Recognition of a strand edge on restriction endonuclease subunit S

This site on restriction endonuclease subunit S from Actinomycetes posed a mixed chemical problem. A binder had to satisfy the backbone of an exposed strand, cover the nonpolar side chains beside it and accommodate the charges around them. All structures and binding changes described here were computed, and none was measured.

The target, possibly one domain of the protein: MLKNRGGIRPYSGPVPSSAIAFGKGDILLSNIRPYLQKIWLADFEGGCSNDVLVLRARPGYDSEFIYFQLRRGKFFEYVMQDVTGVKMPRGRKEHILGYPMLVASVDVRRRICDQARGYAIEIKRLEERLAELSGKKLECVQDLL

The starting 63-residue minibinder: MKYSPEFYLVLPPKEEKKLAKKILKKLKKKGKVKKFKIVKEGGITYLVTDDDGKIVYAIRLSN

Structure prediction before any mutation:
Amino acid sequence: MLKNRGGIRPYSGPVPSSAIAFGKGDILLSNIRPYLQKIWLADFEGGCSNDVLVLRARPGYDSEFIYFQLRRGKFFEYVMQDVTGVKMPRGRKEHILGYPMLVASVDVRRRICDQARGYAIEIKRLEERLAELSGKKLECVQDLL
Amino acid sequence: MKYSPEFYLVLPPKEEKKLAKKILKKLKKKGKVKKFKIVKEGGITYLVTDDDGKIVYAIRLSN
Repeated sequence: MLKNRGGIRPYSGPVPSSAIAFGKGDILLSNIRPYLQKIWLADFEGGCSNDVLVLRARPGYDSEFIYFQLRRGKFFEYVMQDVTGVKMPRGRKEHILGYPMLVASVDVRRRICDQARGYAIEIKRLEERLAELSGKKLECVQDLL
Repeated sequence: MKYSPEFYLVLPPKEEKKLAKKILKKLKKKGKVKKFKIVKEGGITYLVTDDDGKIVYAIRLSN
């Protein structure tokens, strides 16, 4: 539960002083090697490494709609346009803040988020099934050895 | 260059201030703003740019 949240490893419980606190609805974006596309819409509160950027929706904006825009490959391509470091590139905060967000009506945002959430659920179910089948395949081979 | 009104980064206060200064320097260098000021509203600190009496951009410095 606390591991592999979009590739992010948040803390649960007491937050160390060196960690960044986040709340439910915050978007956690790993800023190490942005091409790995590690991003998570938090559904609980906790803490994370300072290598993780915590993005918070301003009042009147929809964090889910923001999240579905930022999980796109195009966002990470944009982040990679202005990075620091060679082996472990990190996106520049001021560049990330300049990403052109889509403008949509409340109804359109709702429809897009509902559809994206539905696909995310189905993908998770398929991933779980794939892991299950992979384990059964391994068990079959082990039984013969 | 325009910065997103939809979200902000949650940062320690020192880092928030550093980032806001960097953004303002870029905007001023490109001629996007003539003046800027720090404003507090509702317990939240903003870095606000002004162009002939209009707010052009606001960035939240703290929660």

The backbone of binder Glu6, Tyr8 and Val10 formed hydrogen bonds with that of target Arg58, Arg56 and Val54, respectively. Binder Phe7 lay among target Leu55, Ile66, Leu97 and Met101, while a binder helix met target Lys93 and Glu94. Each step was compared with the reference, the best design up to that point.

1. Tyr3 to Arg, Pro5 to Met and Ile23 to Asn were assessed together, and the binder was predicted to fall far below the reference. Tyr3 had rested on target Leu97 and Gly98, the Pro5 backbone had bonded to target Arg58, and helical Ile23 had met target Glu94. No reliable complex emerged, so the cause remained unclear.

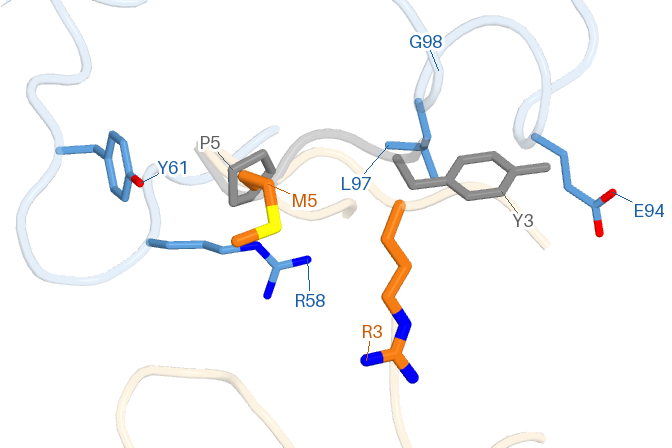
Tyr3 to Arg and Pro5 to Met, with old side chains gray, new ones orange, and target residues including Arg58, Leu97 and Gly98 blue. Here and below, any dashes link polar atoms that lie close in one sampled model; the discussion ignores those that don't recur across predictions.

2. As for Lys2 to His, Leu11 to Ala and Lys26 to Glu, predicted binding ended up far worse, with no dependable placement. Both lysines had only grazed the target, whereas Leu11 had leaned on target Lys93. Shortening that leucine, or putting an acid near target Glu94, may have been costly.

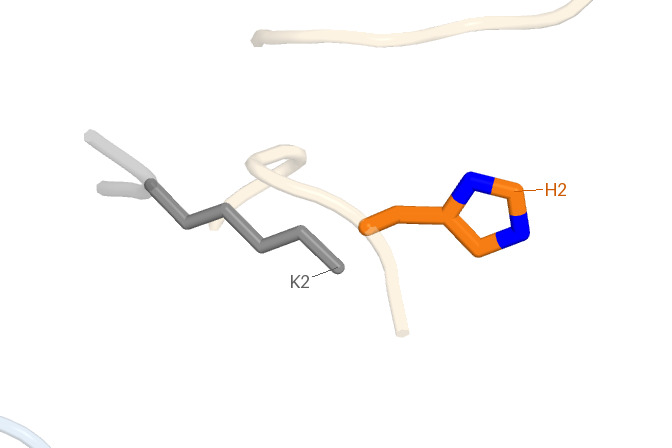
Lys2 to His, overlaid on the earlier pose, with no target residue near enough to draw.

3. Phe7 to Ile with Val10 to Pro merited a look, because the pair severely impaired modelled binding and left the pose uncertain. Isoleucine probably filled the ring's nonpolar site poorly. Proline, lacking an amide hydrogen, may also have disturbed backbone pairing with target Val54.

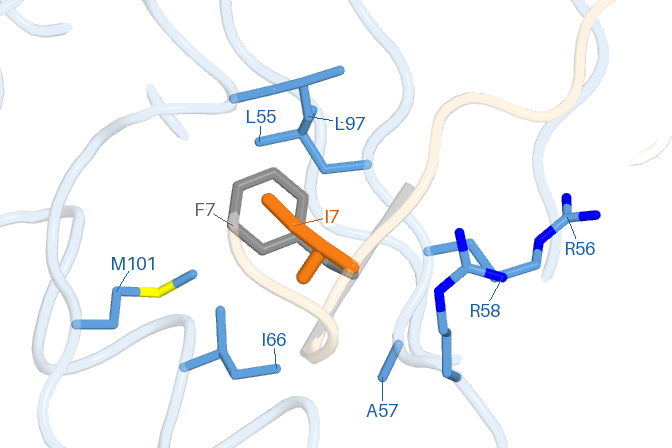
Phe7 to Ile with target Leu55, Ile66, Leu97 and Met101.

4. For Ser4 to Pro, predicted binding was about steady. This loop position lost its backbone hydrogen bond to target Leu97, binder Tyr3 left target Gly98, and binder Lys22 lost its salt bridge to target Glu94. These contacts appeared dispensable here, and the starting design remained the reference.

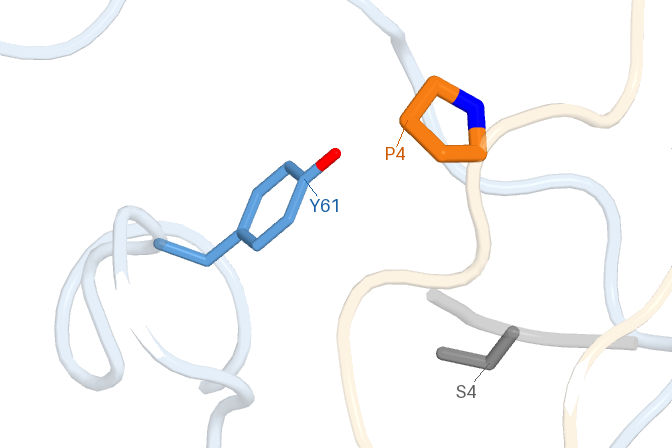
Ser4 to Pro with target Tyr61, the old binder overlaid on the new pose.

5. With Ser4 to Pro, Glu6 to Met and Ile55 to Lys included, the binder was expected to outbind the reference, and all three were carried forward. Pro4 met target Tyr61. Met6 kept the glutamate's backbone bond and its contacts with target Tyr61, Ile66 and Met101, and added Val103, a plausible fit for a flexible nonpolar chain. Lys55, on the binder's fourth strand, newly reached target Gly98, as did binder Tyr57, while Tyr3 left target Leu97 and Gly98. Target Arg58 gained a salt bridge from binder Glu41 and contact with binder Tyr46. No single replacement could be credited.

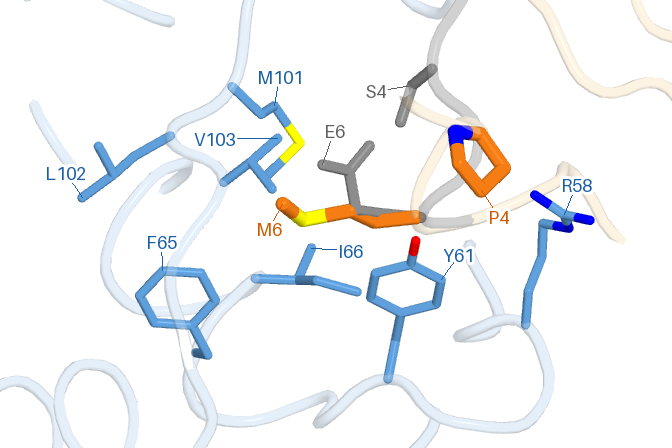
Glu6 to Met and Ser4 to Pro with target Tyr61, Ile66, Met101 and Val103.

6. Evaluation of Tyr8 to Phe, Lys22 to Ser and Ala58 to Ile suggested poorer predicted binding. Phe8 still paired with target Arg56 but no longer touched target Arg58. Ser22 offered target Glu94 a hydrogen bond in place of a salt bridge, though it removed a positive charge near target Arg92. Ile58 maintained contact with target Arg58, and binder Tyr57 left target Gly98. The lost hydroxyl or the lost ion pair might have been responsible.

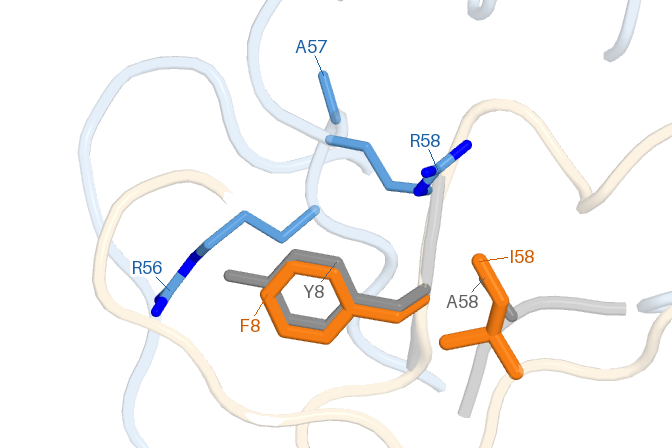
Tyr8 to Phe and Ala58 to Ile with target Arg56, Ala57 and Arg58.

7. Pro5 to Glu, Phe7 to Leu and Tyr8 to Met were assessed, and the modelled binder greatly underperformed the reference. It could not be placed with confidence. The pairing strand had given up both rings, one from the nonpolar site and one from beside target Arg56 and Arg58, and aliphatic chains may have been poor substitutes for their flat faces.

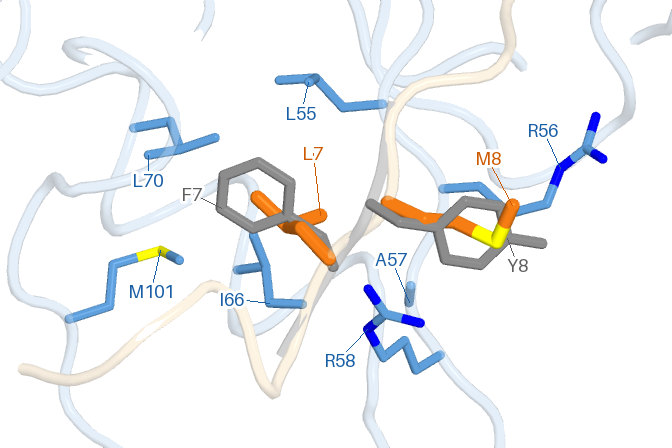
Phe7 to Leu and Tyr8 to Met with target Leu55, Arg56, Arg58 and Ile66.

8. As for Val56 to Ser, the binder ended up with better predicted binding and became the reference. On the fourth strand, valine had only brushed target Leu97, and serine only brushed Leu97 and Gly98, so direct contact did not explain the gain. Binder Glu41 now reached target Pro59 and binder Ile59 reached target Leu97, suggesting that the sheet had settled differently.

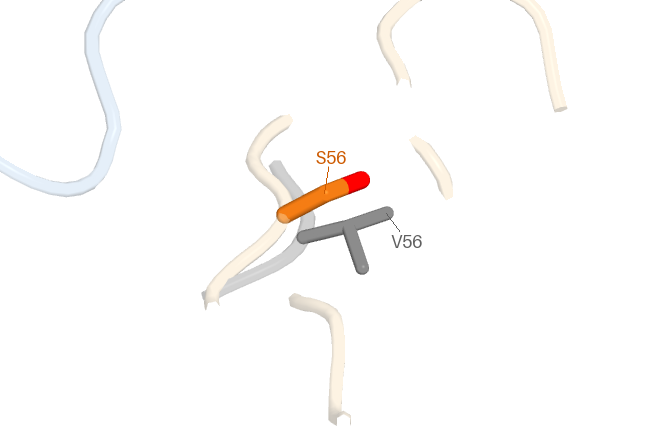
Val56 to Ser, with no target residue near enough to draw.

9. Glu41 to Lys with Lys55 to Val merited a look, because it sharply impaired predicted binding. The charge reversal removed the salt bridge to target Arg58 and the contact with target Pro59. The short valine lost the lysine's hydrogen bond to target Tyr78 and its contact with Gly98. Binder Pro4 and Tyr46 also lost contacts, and new ones from Met6 and Leu19 evidently did not compensate.

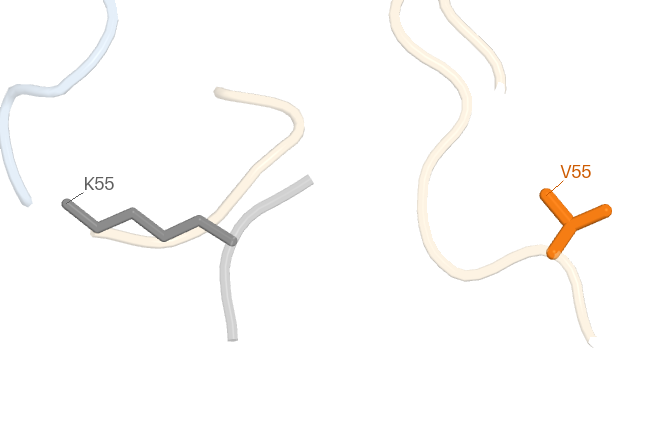
Lys55 to Val, the old binder overlaid on the new pose, with no target residue near enough to draw.

10. For Pro5 to Phe and Tyr8 to Ile, computed binding was much lower. Position 5 lost its backbone hydrogen bond to target Arg58, although Ile8 preserved the tyrosine's contacts. Binder Pro4 left target Tyr61 and Val103, and binder Lys55 left target Gly98. The rigid proline at position 5 may have held the loop in shape, but its effect was not isolated.

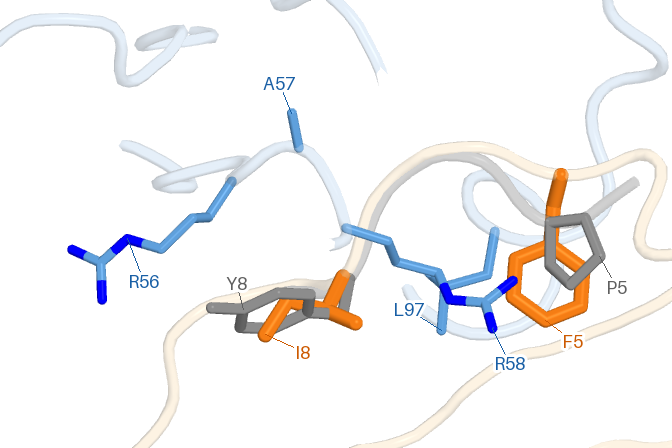
Tyr8 to Ile and Pro5 to Phe with target Arg56, Arg58 and Leu97.

11. With Met6 to Ser, Tyr8 to Leu and Leu9 to Met included, the binder was expected to fall far short of the reference. Backbone pairing survived, but Ser6 missed target Val103, Leu8 missed target Arg58, and binder Ile59 left target Leu97. Met9 added target Leu53 and Ile96 to its neighbours, so a longer reach there was apparently not enough.

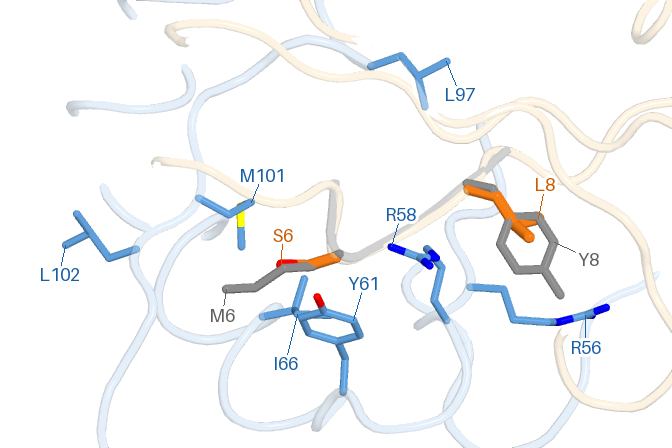
Met6 to Ser and Tyr8 to Leu with target Arg56, Arg58, Tyr61 and Met101.

12. Evaluation of Phe7 to Gln suggested far poorer predicted binding, and no trustworthy complex was obtained. This lone replacement isolated the position. A polar amide among target Leu55, Ile66, Leu97 and Met101 would presumably have shed water without finding hydrogen-bond partners, while filling less space than the ring.

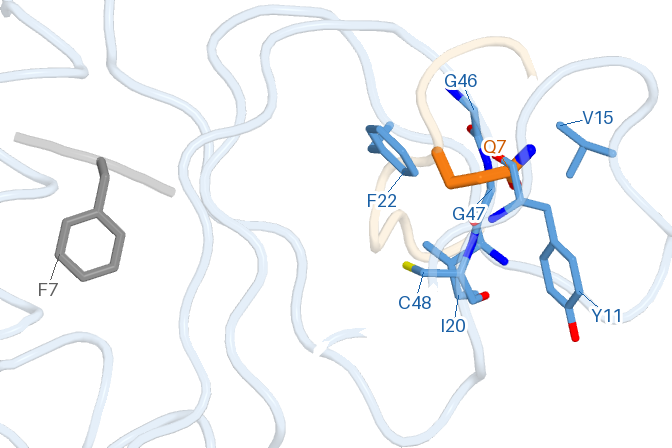
Phe7 to Gln, overlaid on the earlier pose, with target Tyr11, Val15, Ile20 and Phe22.

13. Phe7 to His, Tyr8 to Trp and Tyr46 to His were assessed, and the binder was predicted to trail the reference widely. Its position became uncertain. Histidine, though aromatic, may have been too small and polar for position 7. The bulkier tryptophan, or the loss of Tyr46 from beside target Arg58 and Pro59, could also have contributed.

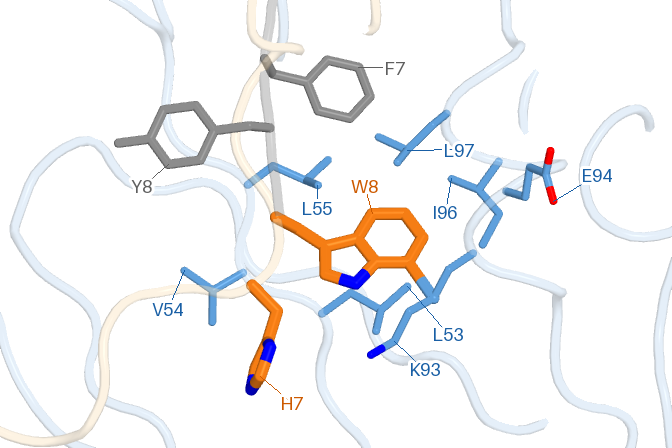
Tyr8 to Trp and Phe7 to His with target Val54, Leu55, Lys93 and Leu97.

14. As for Tyr3 to His and Gly42 to Asn, modelled binding ended up better, and both entered the reference. His3 retained contact with target Pro100 and added a hydrogen bond to the backbone of target Met101. Asn42 touched target Pro59, where glycine had made no lasting contact. Either loop could have supplied the gain.

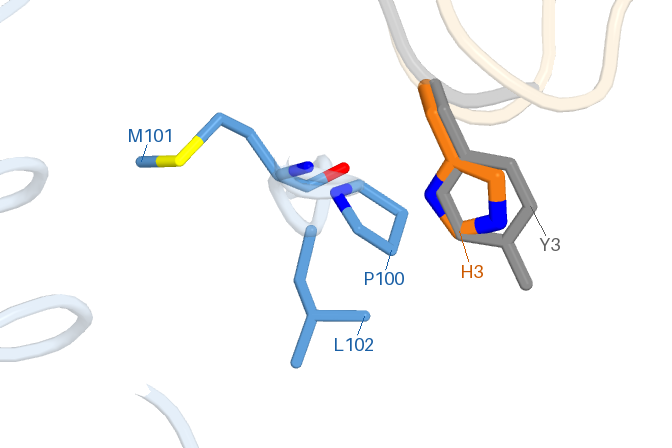
Tyr3 to His with target Pro100, Met101 and Leu102.

15. Met6 to Glu with Lys26 to Arg merited a look, because it scarcely moved predicted binding. Glu6 traded contact with target Val103 for a salt bridge to target Arg109, perhaps an even exchange. Arg26 lost the lysine's marginal contacts with target Asp82 and Glu94. Binder His3 reached target Val103 as Pro4 withdrew. The reference was unchanged.

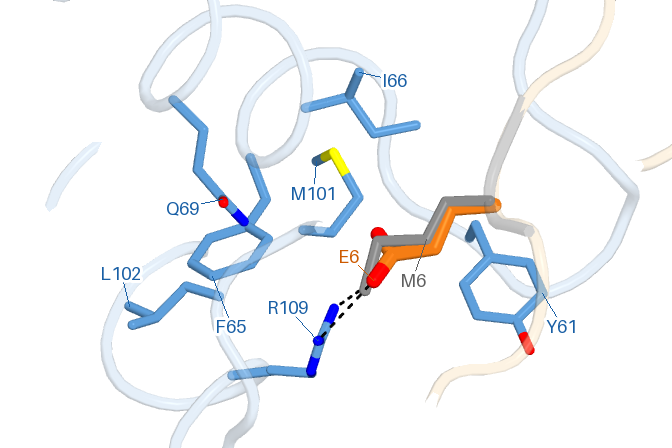
Met6 to Glu with target Tyr61, Ile66, Met101 and Arg109.

16. For Lys2 to Phe and Ala58 to Ser, predicted binding was far lower. Phe2 found no stable partner, and Ser58 only skimmed target Arg58, on which alanine had rested. Binder His3 lost target Pro100 and Met101, and Pro4 lost target Tyr61, although Met6 and Leu9 gained contacts. A displaced terminal loop or an ill-suited hydroxyl might have accounted for the decline.

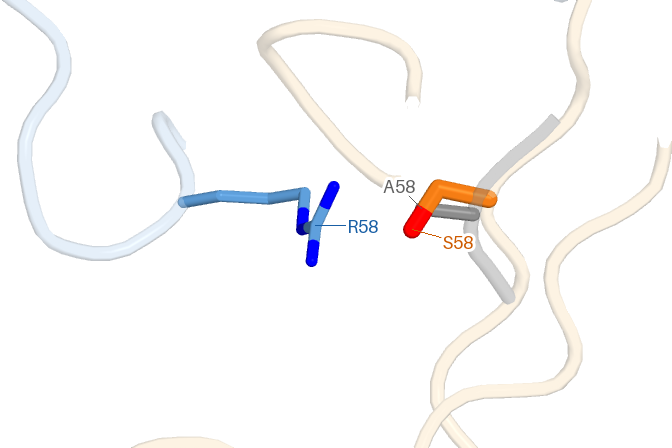
Ala58 to Ser with target Arg58.

17. With Met6 to Glu and Asn42 to Asp included, the binder was expected to track the reference closely. Glu6 again exchanged target Val103 for Arg109, and Asp42 stayed against target Pro59. Binder His3 moved from target Pro100 and Met101 to Val103, which Pro4 left. Gains and losses seemed to balance, and neither replacement was kept.

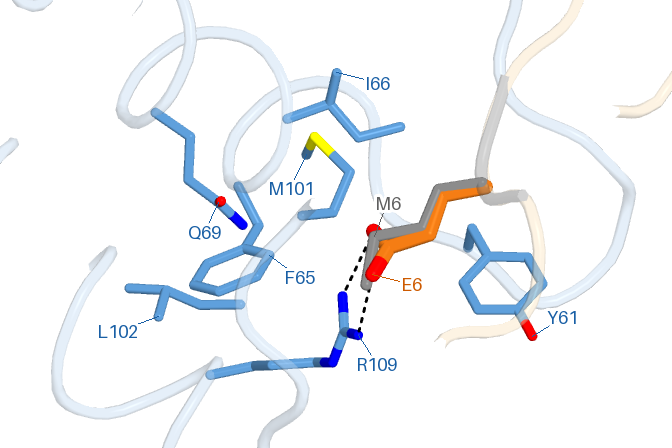
Met6 to Glu with target Tyr61, Gln69, Met101 and Arg109.

The best design came from step 14 and was predicted to bind far better than the start, with a confidently modelled interface. It carried Tyr3 to His, Ser4 to Pro, Glu6 to Met, Gly42 to Asn, Ile55 to Lys and Val56 to Ser.

Its sequence: MKHPPMFYLVLPPKEEKKLAKKILKKLKKKGKVKKFKIVKENGITYLVTDDDGKKSYAIRLSN

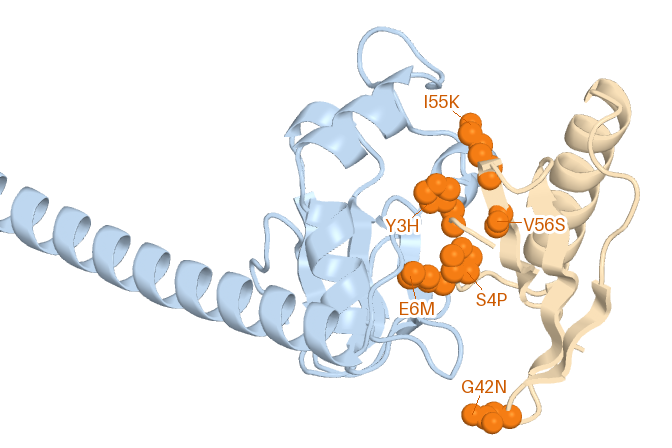
The final complex, with the target pale blue, the binder pale orange and side chains differing from the start as orange spheres.

The predictions favored a binder whose residues 6 to 10 paired with the target's strand edge and set Phe7 into the nonpolar site. Every variant lacking that phenylalanine fared far worse, although only glutamine was tried alone. Pro5, Tyr8 and Val10 also appeared worth keeping, on the weaker evidence of combined replacements. Position 6 accepted a long chain, either methionine reaching target Val103 or glutamate reaching target Arg109.

Around this core, the favored designs surrounded target Arg58 with the binder's acidic Glu41, aromatic Tyr46 and small Ala58. They also had a long Lys55 directed toward target Tyr78, serine rather than valine at position 56, and the polar pair His3 and Asn42 at the margins. The predictions argued against polar or aliphatic substitutes for Phe7 and, less decisively, against proline at position 10 or removing the charges that faced target Arg58 and Glu94.